# Refining an antibody Fv against RepL

The target was RepL, a replication/maintenance protein from Burkholderiales; the sequence used may represent one domain of it. The site comprised residues from the N-terminal region, a central helical stretch and the C-terminal loop.

Target sequence: YGRMVRVLMELSDPAGEERIVRQRLTQQDIAERVGSSREMVNRVLKELSTGGYVSVRDGRHVIHRKLPAAW

Starting Fv: VH: EVKLVESGGGLVKPGGSLKLSCAASGFTSLVIGESWIRQTPEKRLEWVATIDGIDDEKYYPDSVKGRFTISKDNARNTLYLQMSSLRSGDTALYYCTRKLLTGGLTVVWGQGTTVTVSS VL: DVLMTQTPLSLPVSLGDQASISCRSSQSLLDSDGDSDFEWYLQKPGQSPKLLIYKVSNRASGVPDRFSGSGSGTDFTLKISRVEAEDLGVYYCFQYTHSPPTFGSGTKLEIK

Computed backbone of the complex, before any changes:
Amino acid sequence: YGRMVRVLMELSDPAGEERIVRQRLTQQDIAERVGSSREMVNRVLKELSTGGYVSVRDGRHVIHRKLPAAW
Amino acid sequence: EVKLVESGGGLVKPGGSLKLSCAASGFTSLVIGESWIRQTPEKRLEWVATIDGIDDEKYYPDSVKGRFTISKDNARNTLYLQMSSLRSGDTALYYCTRKLLTGGLTVVWGQGTTVTVSS
Amino acid sequence: DVLMTQTPLSLPVSLGDQASISCRSSQSLLDSDGDSDFEWYLQKPGQSPKLLIYKVSNRASGVPDRFSGSGSGTDFTLKISRVEAEDLGVYYCFQYTHSPPTFGSGTKLEIK
């Protein structure tokens, strides 16, 4: 989870109140970058999408708002 | 369903040390943070420590900073709180918590382990 | 530190009544996204606290719809439309907009 969030933040640029990942990344591409399984990446993206934090627009990941606080 | 079970509490003299453990079981959800929260004898709730699930950064209030260390062992699915230089004000029921991202936000609490600091 | 002031400290009710609990923060809890990092917890007798409401107004999983949260900035309210025996216990507000995260002092919901 933490590695995946860091990778998405590093690869994204601000766009208004959102952040857009510049590359069109597959779940496998993300998995290779974070050193995790595609299944784990899919699970994390599904939970973030269900919570309204991330979506996919034109093949790019979009970060809509501040990610959940740890506390 | 995640269950959290704390252990390691007990009676200790001022200046002493204890290490608390929190074993997690039944876990399938995404953990975004793990914390220790204590409940004083007066029933006040106080935040004690957090490990962030994103970057594993550790956070403490000034009241425990330098005396308490939060750590985790992912292989054993266990959270720890190393406490040193204990004071009477540290007497409390210590809960571990996990903040989960599953269909929304959920916080799971254990049942707590009691730490009593008394001469 | 952000002080969380709950009123009343004790709220005696009859079953079936509406109950209203207030929490006021010493600083605004609005974050940069316009969200308030504000939660309600219930601790039933002999149990650990459980999350009721997150982000001011969202019910946690399994929480009955008779619970509702509202408010913004510094003033927040938890309402229970029809109190049941299982709702008795101590209610805590909690903020994490500001470090350190802090809890309110608690409101005991009890039978008259």

No binder was made or tested, and all structures and binding effects were predicted. Numbering runs sequentially along each chain, without an antibody numbering scheme. Each round mutated the best design so far, called the template.

## Round 1: heavy-chain I54→F

The complex bearing heavy-chain I54→F was predicted to be tighter than the starting one. The starting Fv could not be placed reliably on RepL, whereas F54, in CDR-H2, lay against target Y1, M40 and V44. These residues offered a largely nonpolar surface that plausibly suited the ring. The variant became the template.

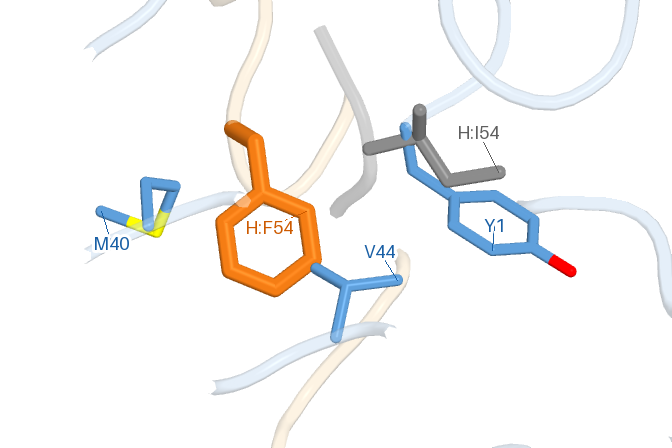
Heavy-chain I54→F near target Y1, M40 and V44 (blue), with the old side chain gray, the new one orange and the old binder laid onto the new pose. Each close-up shows one of several predicted models, with close polar atoms joined by dashes; a bond that most other predictions lack is treated as absent in the text.

## Round 2: light-chain D31→E

Predicted binding after light-chain D31→E was stronger. Both acids at this CDR-L1 position touched target K66 and formed a salt bridge with it. Elsewhere, light-chain D35 and K55 gained contacts with target R65, while heavy-chain L30 and L101 lost target E47 and Y53, respectively. Glutamate's extra methylene may have preserved the bridge while letting the Fv settle differently. The mutation was kept.

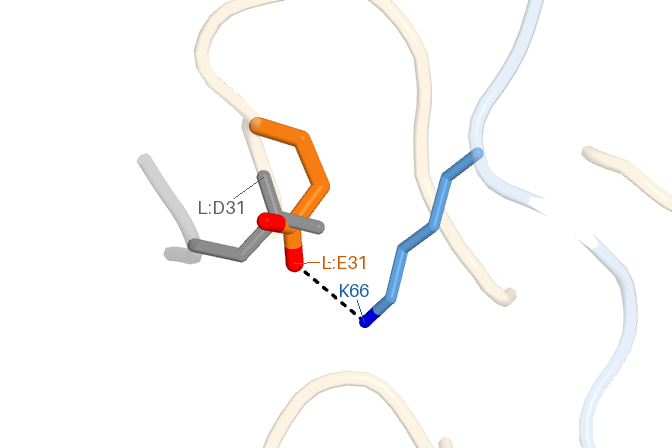
Light-chain D31→E beside target K66.

## Round 3: heavy-chain G103→N and light-chain P101→V

With heavy-chain G103→N and light-chain P101→V, the complex was expected to form less readily. Position 103, in CDR-H3, made no lasting target contact as either residue, and valine in CDR-L3 met target W71 as proline had. Light-chain D35 and K55 lost target R65, although the heavy chain gained contacts. Replacing glycine or proline alters backbone preferences, so either mutation could have been responsible. Neither was kept.

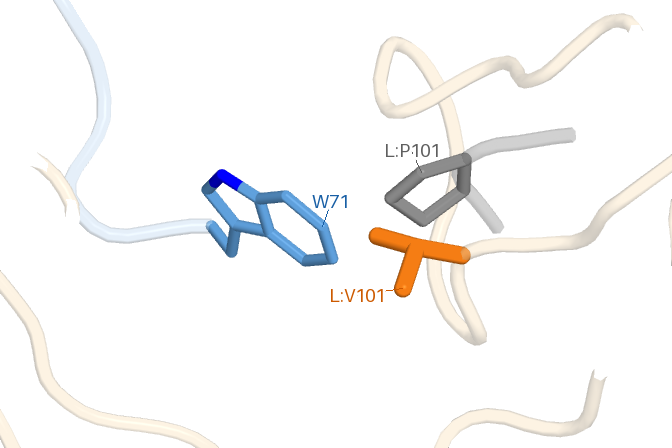
Light-chain P101→V beside target W71.

## Round 4: light-chain K55→Q

Light-chain K55→Q left predicted complex formation essentially unaffected. This CDR-L2 residue retained its hydrogen bond to the backbone of target K66 and exchanged packing against target R65 for a hydrogen bond. The salt bridge from light-chain D35 to R65 disappeared, while one formed between heavy-chain E57 and target R3. Gains and losses perhaps balanced, and the template stood.

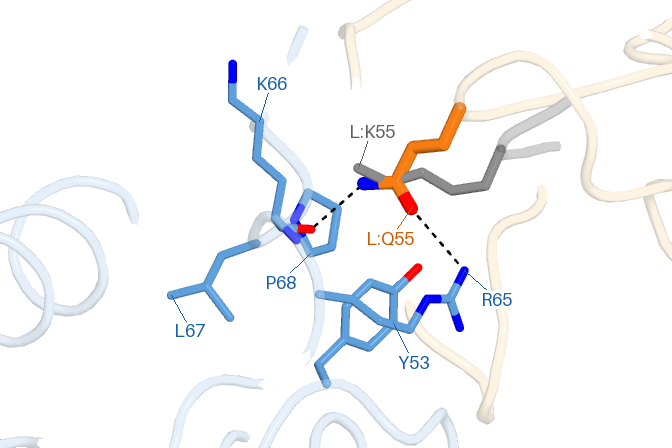
Light-chain K55→Q with target Y53, R65, K66, L67 and P68.

## Round 5: heavy-chain Y59→S

The outcome of heavy-chain Y59→S was a predicted loss of binding. The CDR-H2 tyrosine had rested against target W71, but serine made no consistent contact. Heavy-chain T50 also lost target A70 and W71. Other heavy-chain residues reached W71, apparently without making up for the missing ring. Tyrosine was retained.

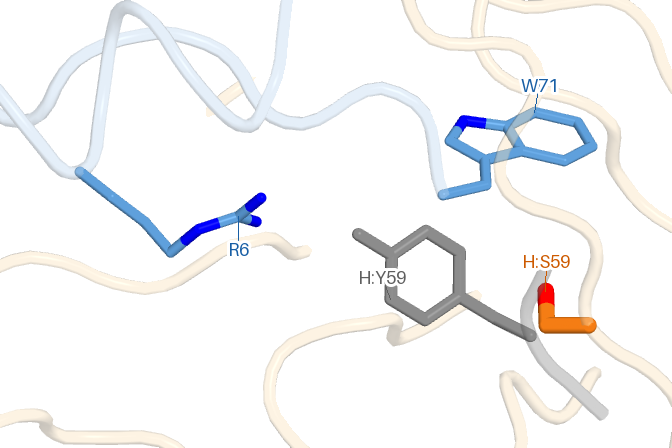
Heavy-chain Y59→S with target R6 and W71.

## Round 6: heavy-chain G33→R

The complex bearing heavy-chain G33→R was predicted to be far looser than the template's. Glycine, in CDR-H1, had only grazed target A70, and the variant could not be positioned reliably. A long, charged side chain may have found no room there. The mutation was discarded.

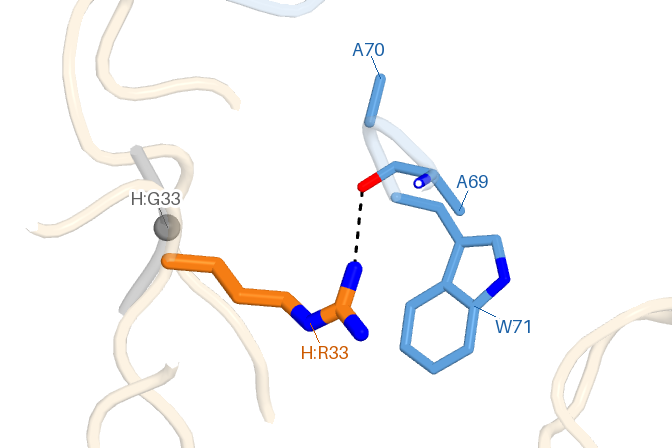
Heavy-chain G33→R with target A69, A70 and W71.

## Round 7: light-chain P101→W

Computed binding after light-chain P101→W was much weaker. Proline had sat against target W71, whereas the variant yielded no dependable binding arrangement. The bulky indole may have crowded W71, or CDR-L3 may have needed proline's rigidity. Proline stayed.

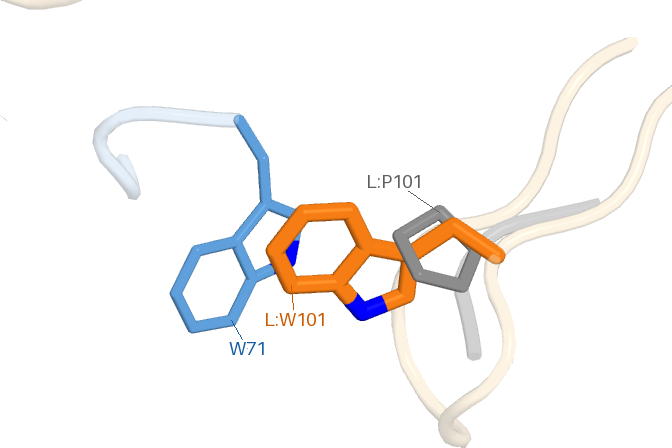
Light-chain P101→W near target W71, with the variant laid onto the earlier design's pose.

## Round 8: heavy-chain I32→V and light-chain K55→Y

With heavy-chain I32→V and light-chain K55→Y, the complex was expected to form far less readily. Valine, in CDR-H1, still met target Y1. Tyrosine kept the hydrogen bond to the target K66 backbone but leaned on K66 instead of R65. Among other shifts, heavy-chain L30 lost target R43, heavy-chain D55 lost its bond to the target G2 backbone, and light-chain D33 gained a salt bridge with K66. These changes neither explained so large a decline nor singled out one mutation. Both were dropped.

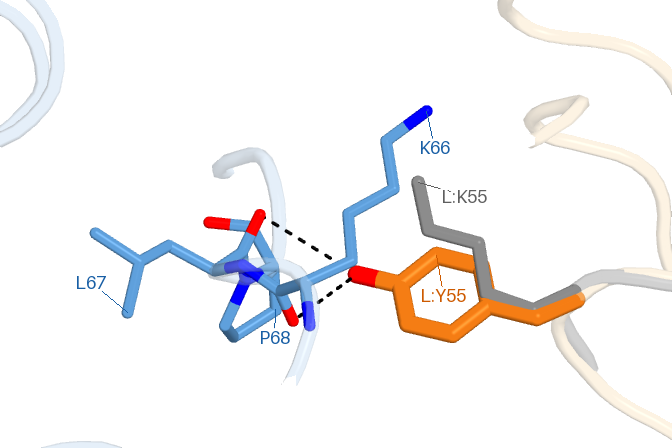
Light-chain K55→Y with target K66, L67 and P68, the old binder laid onto the new pose.

## Round 9: heavy-chain F54→I and light-chain K55→Q

Heavy-chain F54→I together with light-chain K55→Q was predicted to favor complex formation. The restored isoleucine covered target Y1, M40 and V44 as phenylalanine had. Glutamine kept the bond to the target K66 backbone but gave up lysine's contact with R65. Light-chain Y54, a framework residue, now hydrogen-bonded to R65, while light-chain D35 lost its salt bridge there.

Since K55→Q alone had changed little in round 4, isoleucine appeared preferable once glutamine was present. Round 1 had shown the opposite preference, suggesting that the best residue here depended on the rest of the Fv. Both mutations entered the template.

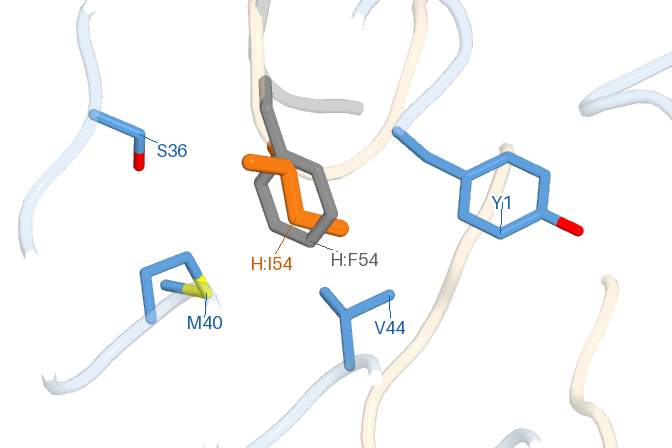
Heavy-chain F54→I with target Y1, S36, M40 and V44.

## Round 10: heavy-chain E34→V

The outcome of heavy-chain E34→V was a loss of modelled binding. The CDR-H1 glutamate had no persistent target contact, and valine merely brushed target A70. However, heavy-chain T50 lost A70, and hydrogen bonds from heavy-chain G104 to target Y53 and from light-chain Y54 to target R65 disappeared. Glutamate may have supported the binding loops indirectly, and it was retained.

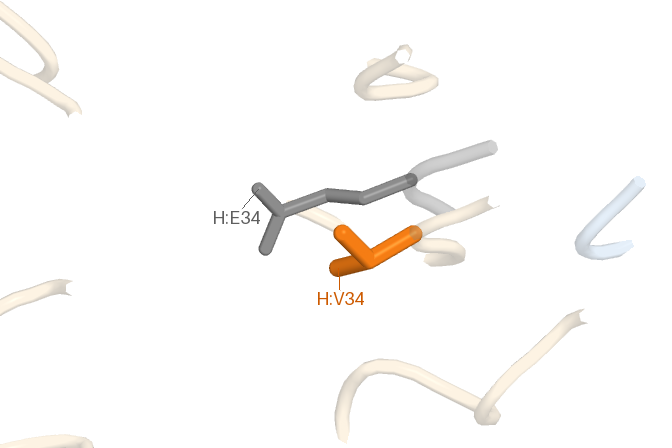
Heavy-chain E34→V, with no target residue close enough to be drawn.

## Round 11: heavy-chain E34→V and G104→N

The complex bearing heavy-chain E34→V and G104→N was predicted to be looser than the template's. Neither new residue engaged RepL consistently. The backbone hydrogen bond from position 104, in CDR-H3, to target Y53 was lost, as was the contact of heavy-chain L101 with target P68. Given round 10, E34→V alone could have accounted for the decline. The pair was discarded.

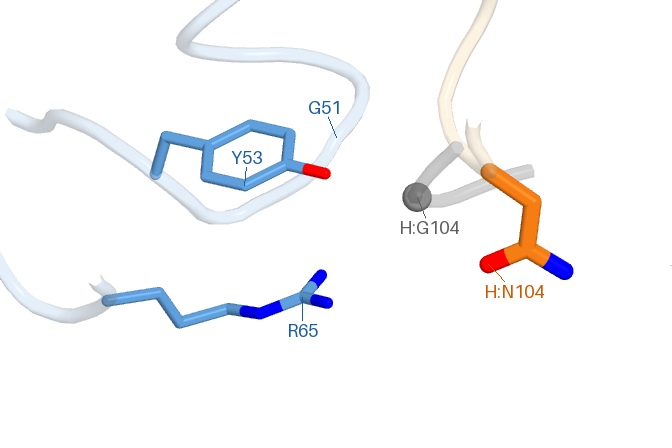
Heavy-chain G104→N with target G51, Y53 and R65.

## Round 12: heavy-chain V31→T

Predicted binding after heavy-chain V31→T was about the same. Neither residue at this CDR-H1 position held a contact with RepL. Threonine resembles valine in size and branching, which probably made the exchange tolerable. The template was unchanged.

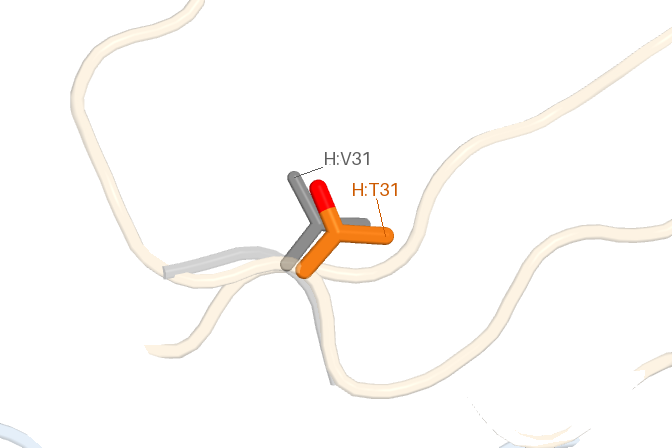
Heavy-chain V31→T, with no target residue near enough to show.

## Round 13: heavy-chain G104→N

With heavy-chain G104→N alone, the complex was expected to form about as readily. The backbone bond to target Y53 again vanished, along with some heavy-chain packing, while light-chain Q55 replaced Y54 as the hydrogen-bond partner of target R65. The Y53 bond thus seemed dispensable, pointing to E34→V as the main liability in round 11. The template kept glycine.

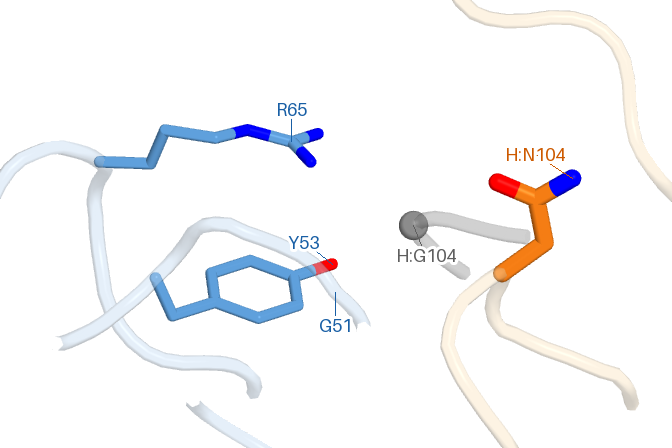
Heavy-chain G104→N near target G51, Y53 and R65.

## Round 14: heavy-chain G33→D

Heavy-chain G33→D was predicted to disfavor complex formation. Aspartate made more contact than glycine had, pressing against target A70 and hydrogen-bonding to the W71 backbone. Yet heavy-chain T50, D55 and Y59 lost contacts with target A70, G2 and W71, respectively. Together with round 6, this suggested that added bulk here disturbed the wider fit, whichever charge it carried. Glycine was retained.

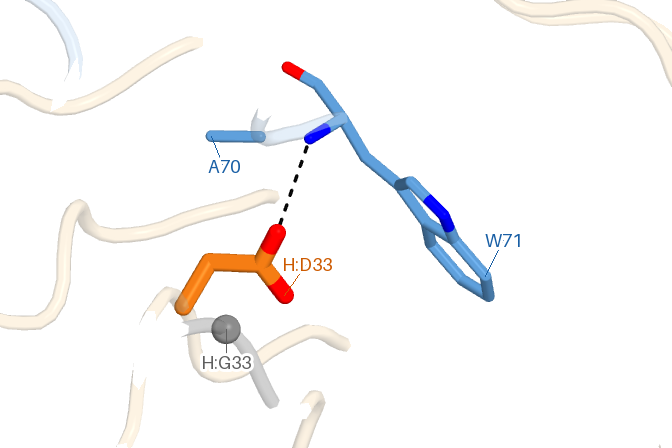
Heavy-chain G33→D with target A70 and W71.

## Round 15: heavy-chain Y59→L

The outcome of heavy-chain Y59→L was a predicted loss of binding. Like serine, leucine failed to keep tyrosine's contact with target W71, and heavy-chain T50 again lost target A70. Hydrophobicity alone seemed insufficient; tyrosine's reach or flat ring probably mattered. The mutation was not kept.

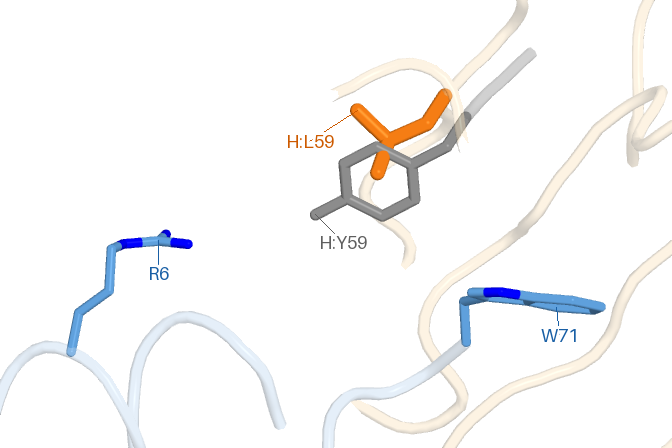
Heavy-chain Y59→L with target R6 and W71.

## The resulting design

The best design was the template from round 9. Because heavy-chain position 54 had reverted, it differed from the start only by light-chain D31→E and K55→Q. Its predicted binding was far better than the starting Fv's, although the interface was modelled with only moderate confidence.

Final Fv: VH: EVKLVESGGGLVKPGGSLKLSCAASGFTSLVIGESWIRQTPEKRLEWVATIDGIDDEKYYPDSVKGRFTISKDNARNTLYLQMSSLRSGDTALYYCTRKLLTGGLTVVWGQGTTVTVSS VL: DVLMTQTPLSLPVSLGDQASISCRSSQSLLESDGDSDFEWYLQKPGQSPKLLIYQVSNRASGVPDRFSGSGSGTDFTLKISRVEAEDLGVYYCFQYTHSPPTFGSGTKLEIK

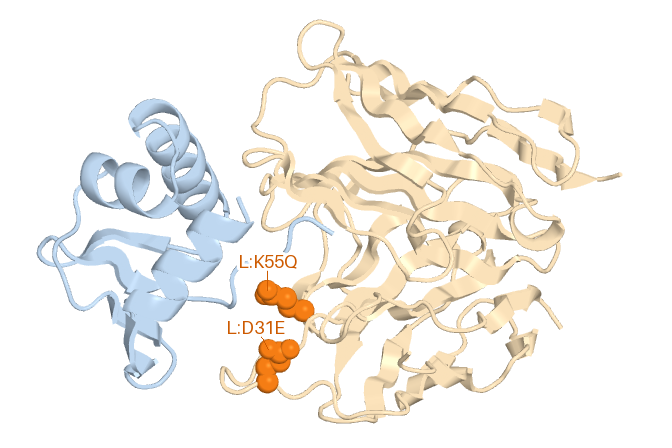
The final complex, with the target pale blue, the binder pale orange and the side chains from light-chain D31→E and K55→Q as orange spheres.

## What the predictions favored

Against the target's N-terminus and central helix, the predictions favored nonpolar packing bordered by hydrogen bonds. Heavy-chain I54 covered target Y1, M40 and V44, assisted by heavy-chain L30 and I32, while heavy-chain D52 and D55 bonded to the N-terminal backbone.

Around target K66, the favored surface was acidic: light-chain E31, D33, D35 and D37, with glutamate preferred to aspartate at position 31. Light-chain Y54 and Q55 supplied neutral hydrogen-bond partners for target R65 and the K66 backbone.

At the C-terminus, target W71 was enclosed by heavy-chain T50 and Y59 and light-chain Y96 and P101. Heavy-chain K99 bonded to the backbone there, and heavy-chain L101 and L105 covered target P68. The predictions favored an aromatic tyrosine at heavy-chain 59, glycine at heavy-chain 33 and compact proline at light-chain 101. They argued against adding bulk at the latter two positions, combining heavy-chain I32→V with light-chain K55→Y, or replacing heavy-chain E34 with valine, even though that glutamate made no lasting contact with RepL.